The starting design is a 118-residue nanobody that sits on a loop-rich patch of a glutathione peroxidase from the fungal group leotiomyceta. All structures and binding effects described here are predictions, not measurements.

Target sequence: MAACKESPFYNFKVLDRNGREYPLSSTKGKVVLVVNTASKCSFTAQYQGLEDIYRQLREQYEEGFVILGFPCNQFLRQEPGSNDEIQSFCQLNYGVTFPVLAKVNVNGGQTAPIYRWLKKQKRESLGCRRITWNFTKFVIDRHGRVRSRWSPTRKPENLEAHLVELLKEH

Starting nanobody: EVQLVESGGGLVQPGGSLTLSCAASGFTFIDYIMAWYRQAPGKKRELVAGIPSPGYTTYMDSVKGRFTISRDNAKNSVYLQMNSLRAEDTAVYYCAADYLDDSDIEYWGQGTLVTVSS

Residues are numbered sequentially along each chain, not by an antibody scheme. From CDR1, Ile33 lies against the target's Phe75, Leu76 and Trp133, while Asp31 forms a salt bridge with its Arg130. CDR2 places Pro52, Tyr56 and Thr58 around target Trp133. From CDR3, Leu100 rests on the target's Phe75 and Arg130, and Asp104 pairs with its Arg77.

The first design combines Asp31Asn and Asp104Ser, and predicted binding is essentially unchanged. The salt bridges to target Arg130 and Arg77 give way to glancing contacts, and binder Asp101 loses a backbone hydrogen bond to target Gln74. These charge pairs seem to add little here, and the starting design stays.

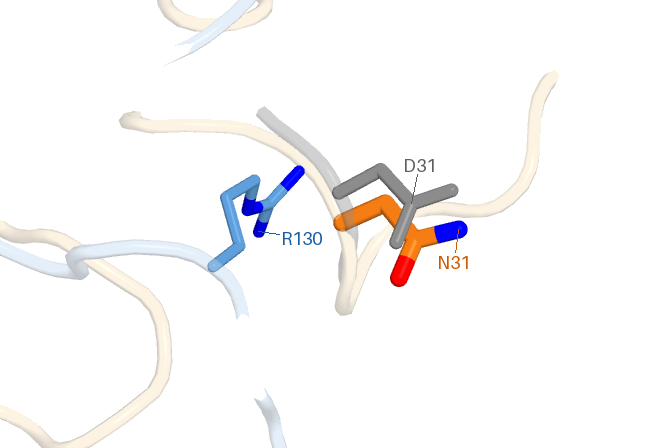
Asp31Asn beside target Arg130, with the old side chain in gray, the new one in orange and the target in blue. In every panel, a dashed line is a polar contact in that particular model; the description keeps to bonds found in a majority of the models.

With Thr57Tyr and Asp104Glu, predicted affinity is lower. Thr57 only grazes target Ser42, and Asp104 pairs with target Arg77. Both replacements are larger, but the model cannot place this design reliably, so contacts cannot explain the loss.

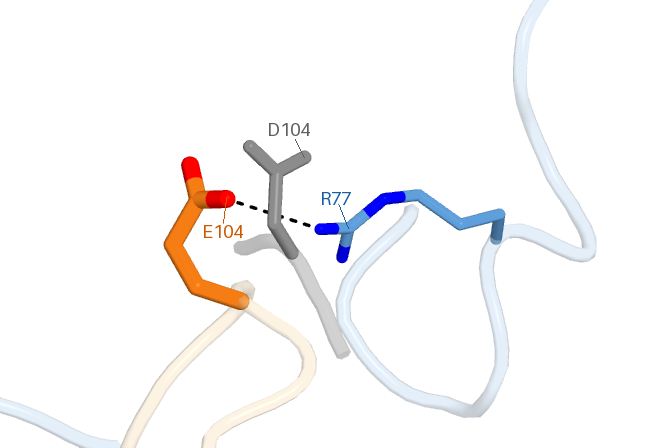
Asp104Glu, shown with target Arg77.

Asp98Asn together with Glu106Met outperforms the start in silico. Asn98 keeps the aspartate's packing on target Leu76 and the hydrogen bond to its backbone. Met106 lies against target Arg77, where the glutamate had no lasting contact, and binder Ser103 gains contact with target Gln74. In CDR2, Tyr56 leaves the target's Phe43 and Trp133, and Thr58 loses its hydrogen bond to target Gln78. The new packing may outweigh these losses, though neither mutation is tested alone. Both carry forward.

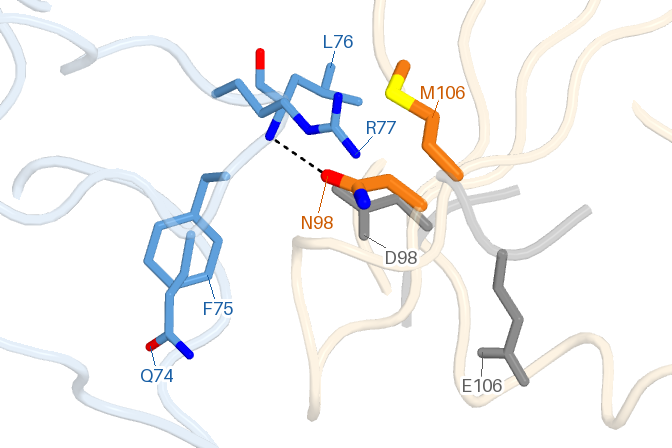
Asp98Asn and Glu106Met with target Gln74, Phe75, Leu76 and Arg77.

Next comes Tyr56Leu, and the modelled interaction gets stronger. In the best design so far, the tyrosine hydrogen-bonds to target Glu124 and lies along the target's Thr132, Ser151, Pro152 and Thr153. Leucine keeps Pro152 and reaches target Phe43 and Trp133, while binder Pro54 slips off Thr132. A compact nonpolar side chain probably suits this cluster of hydrophobic rings better than a long one with a polar tip. Leu56 is kept.

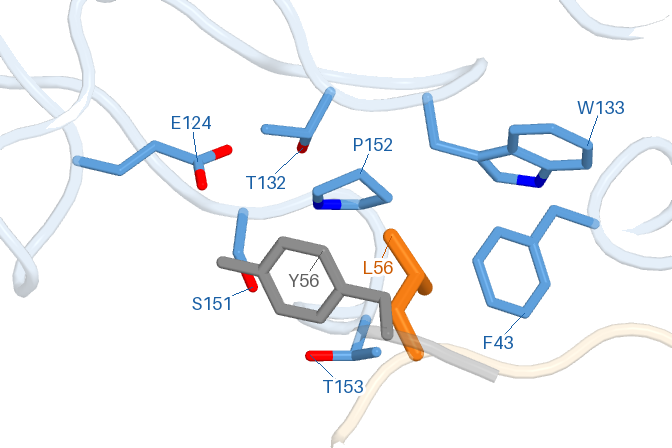
Tyr56Leu among target Phe43, Glu124, Trp133, Pro152 and their neighbors.

Adding Pro52Val and Asp104Ser is computed to be highly unfavorable. Beforehand, Pro52 rests on target Trp133, while Asp104 only brushes target Arg77. Losing proline's rigidity might disturb CDR2, but no dependable binding geometry emerges, so the cause remains open.

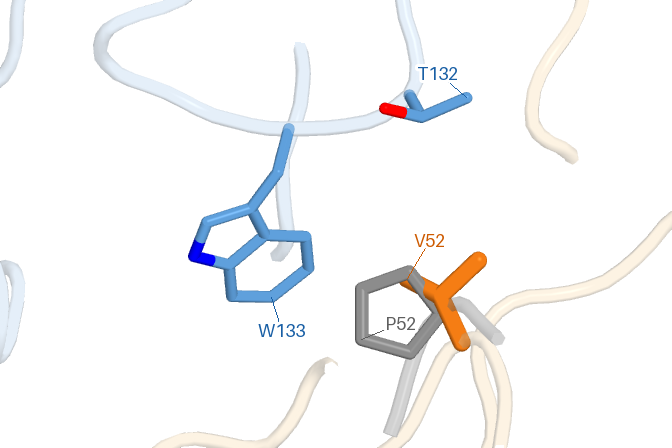
Pro52Val with target Thr132 and Trp133.

With Thr58Asp and Asn98Ser, predicted binding is greatly improved. Thr58 offers a hydrogen bond to target Ser42 and contact with target Trp133. Aspartate keeps these, packs against the target's Cys41 and Ser42, and adds hydrogen bonds to the Ser42 backbone and target Gln78. A short carboxylate plausibly fits this group of hydrogen-bond donors. Ser98, meanwhile, largely lets go of target Leu76. The contacts point toward position 58, but the mutations arrive together, and both enter the best design so far.

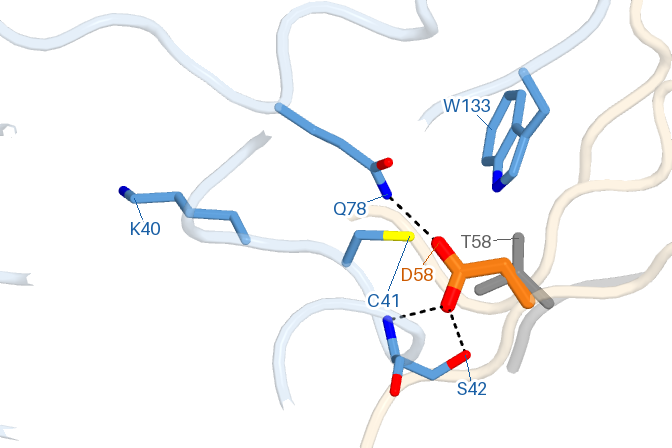
Thr58Asp with target Lys40, Cys41, Ser42, Gln78 and Trp133.

The design carrying Ile33Gln and Leu100Tyr underperforms by a wide margin in silico. Gln33 keeps target Phe75 and hydrogen-bonds to the backbone of target Gln74, but gives up the target's Leu76 and Trp133. Tyr100 touches target Asn107 and Arg130, losing leucine's packing on target Phe75 and Thr132 and its backbone hydrogen bond to Asn107. Binder Asp101 also loses a salt bridge to Arg130. New polar contacts, including one from binder Asp102 to target Gln110, apparently cannot replace the hydrophobic ones.

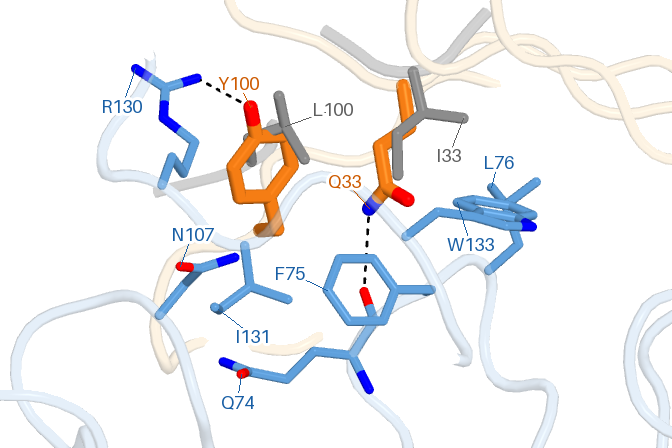
Ile33Gln and Leu100Tyr with target Gln74, Phe75, Leu76, Asn107, Arg130 and Trp133.

Asp58Tyr on its own sharply reduces predicted binding. Tyrosine still touches target Cys41, Ser42 and Trp133, but the hydrogen bonds to target Ser42 and Gln78 disappear. This isolates position 58 and suggests that filling the space is not enough without the polar interactions.

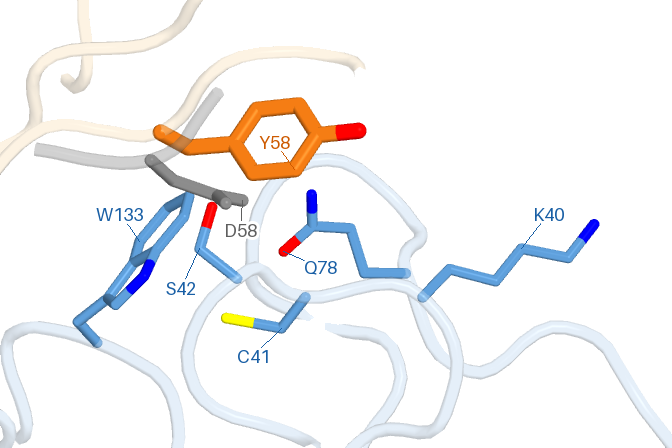
Asp58Tyr with target Cys41, Ser42, Gln78 and Trp133.

After Ser103Gly, the modelled interaction gets weaker. Serine leans on target Gln74 and hydrogen-bonds through its backbone to target Arg77. Glycine hardly reaches either, and binder Asp101 stops packing against target Arg130. Since glycine has the same backbone atoms, its extra flexibility may be what loosens the loop.

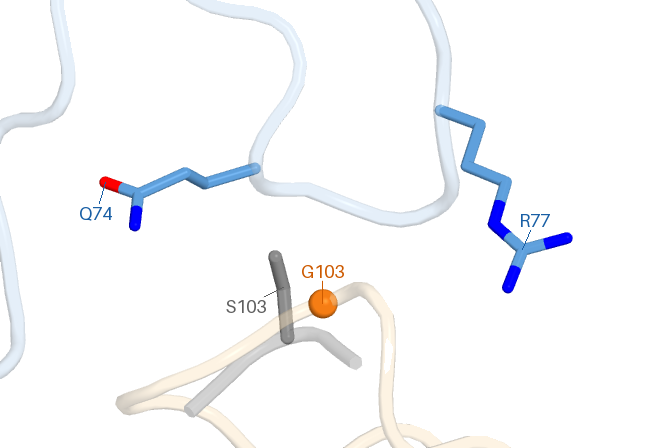
Ser103Gly beside target Gln74 and Arg77.

Pairing Asp31Trp with Thr57Leu lowers predicted affinity. Tryptophan still lies against target Arg130 but cannot form aspartate's salt bridge. Leu57, like threonine, only skims target Ser42 and Phe43. The lost charge may matter, but the earlier design containing Asn31 loses that bridge at no net cost, so tryptophan's bulk or the change at 57 could also be responsible.

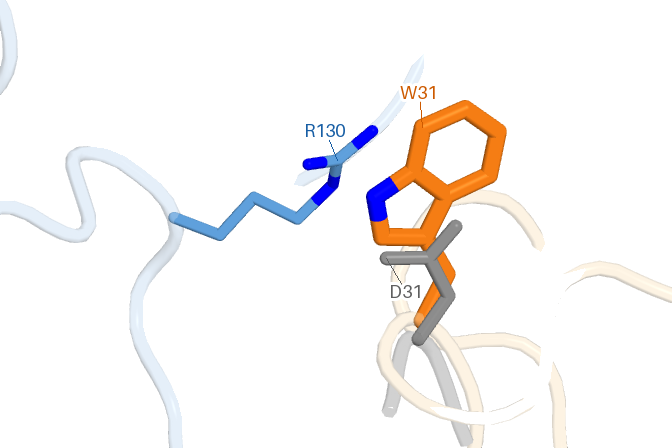
Asp31Trp beside target Arg130.

Pro52Phe with Asp58His is computed to be unfavorable. Phe52 keeps target Trp133 and adds target Thr132. His58 retains the hydrogen bonds to target Ser42 and Gln78 and packs against Cys41 and Gln78, but no longer against Ser42 or Trp133. Hydrogen bonding alone may not reproduce aspartate's fit or charge, although replacing the proline could also contribute.

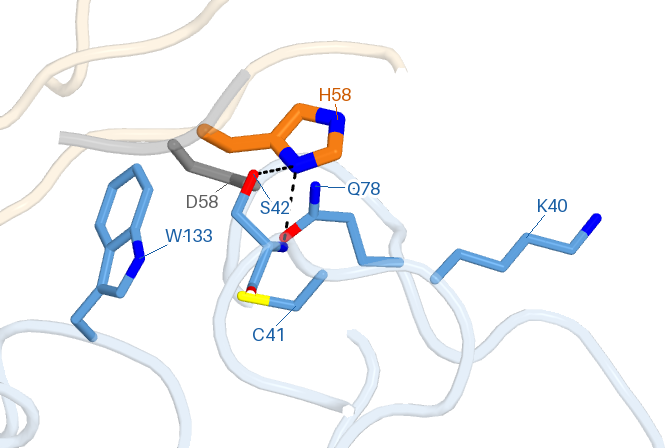
Asp58His with target Cys41, Ser42, Gln78 and Trp133.

Ser103Arg underperforms the best design so far in silico. Arginine gives up serine's contacts with target Gln74 and Arg77 and finds no stable partner. Elsewhere in CDR3, Asp102 gains contacts with target Gly108, Gly109 and Gln110, while Leu100 loses its hydrogen bond to target Asn107 and its packing on target Arg130. A long positive side chain near Arg77 may push the loop out of place.

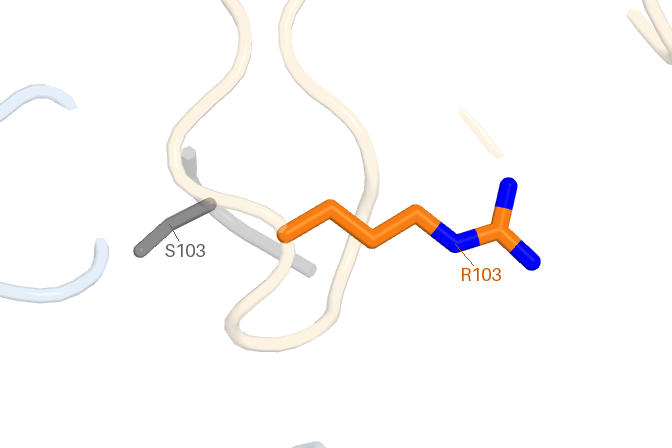
Ser103Arg, with the old binder laid onto the new pose.

Combining Asp58Thr and Ile105Val makes the modelled interaction much weaker. Threonine keeps only a hydrogen bond to target Ser42 and contact with target Trp133, dropping the target's Cys41, Gln78 and Ser42 backbone. Binder Leu100 also loses target Thr132. Position 105 has no persistent target contact with either side chain, so 58 is the likelier cause, though an indirect effect of valine is possible.

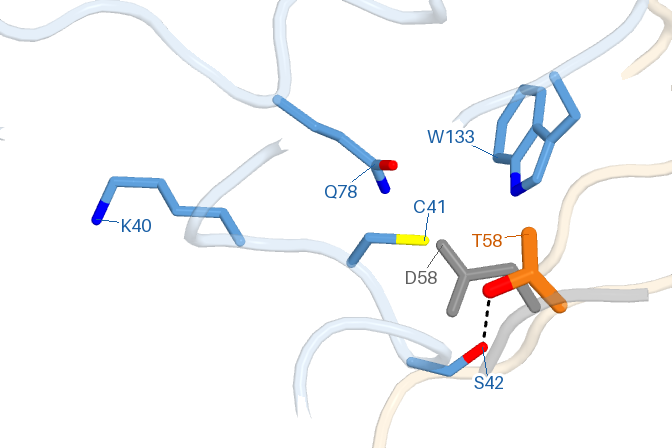
Asp58Thr with target Cys41, Ser42, Gln78 and Trp133.

For Leu100Met plus Ser103Tyr, predicted binding is reduced. Methionine holds only target Arg130, losing the target's Phe75 and Thr132 and the backbone hydrogen bond to its Asn107. Tyr103 keeps serine's interactions and adds packing on target Asn73 and Arg77, while binder Asp101 no longer packs against Arg130. The gains at 103 apparently do not offset the losses around 100.

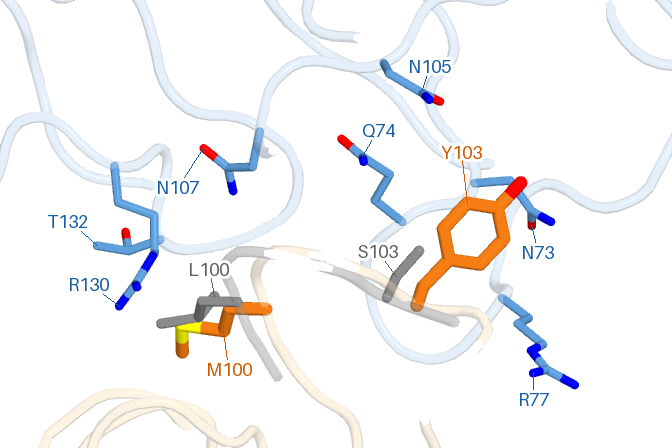
Leu100Met and Ser103Tyr with target Asn73, Gln74, Arg77, Asn107, Arg130 and Thr132.

With Pro52Asn and Asp58Thr, predicted affinity is much lower. Asn52 stays on target Trp133 and adds a hydrogen bond to the backbone of target Thr132. This time Thr58 keeps the hydrogen bonds to target Ser42 and Gln78, but lacks aspartate's packing on target Cys41 and Ser42. Binder Leu100 loses Thr132 and its hydrogen bond to target Asn107. Either mutation could contribute, though both designs that restore Thr58 fall far behind.

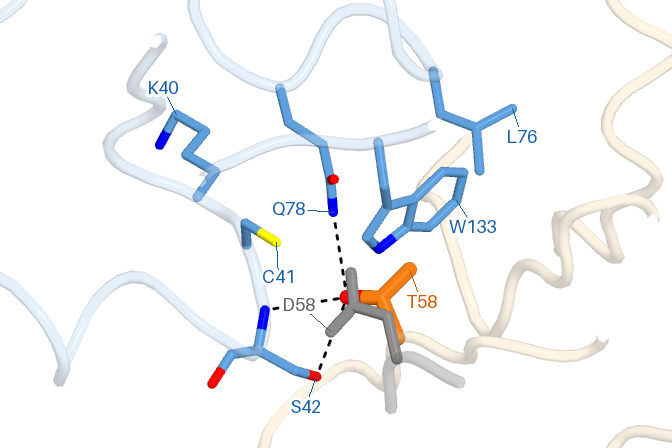
Asp58Thr with target Cys41, Ser42, Leu76, Gln78 and Trp133.

The best design overall is the sixth, which carries Tyr56Leu, Thr58Asp, Asp98Ser (by way of asparagine) and Glu106Met. It far outperforms the start in silico, and its interface is predicted with confidence.

Final nanobody: EVQLVESGGGLVQPGGSLTLSCAASGFTFIDYIMAWYRQAPGKKRELVAGIPSPGLTDYMDSVKGRFTISRDNAKNSVYLQMNSLRAEDTAVYYCAASYLDDSDIMYWGQGTLVTVSS

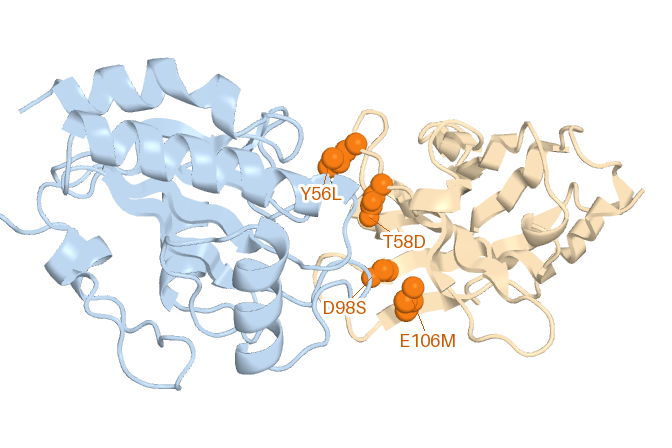
The final complex, with the target in pale blue, the binder in pale orange and side chains that differ from the start as orange spheres.

Against this target, the predictions favor a hydrophobic center beside a closely fitted polar anchor. The clearest preference is aspartate at binder position 58. It is the only residue tried that combines hydrogen bonds to target Ser42 and Gln78 with packing on target Cys41, Ser42 and Trp133. The center favors aliphatic side chains: Leu56 against the target's Phe43, Trp133 and Pro152, Ile33 against its Phe75, Leu76 and Trp133, and Leu100 against its Phe75, Arg130 and Thr132. Binder Pro52 also looks worth keeping, although positions 33, 52 and 100 are only changed alongside other mutations.

At the edge, the predictions favor serine at binder position 103 over glycine or arginine. The binder's Asp31 and Asp101 pair with target Arg130, and its Asp104 with target Arg77, though the bridges from 31 and 104 appear dispensable in the starting design. Binder Ser98 and Met106 are not among the final design's main contacts, and their individual value is unknown. The predictions argue against replacing Asp58, trading central hydrophobic contacts for polar ones, or loosening the hold of CDR3, even when the new side chain picks up contacts elsewhere.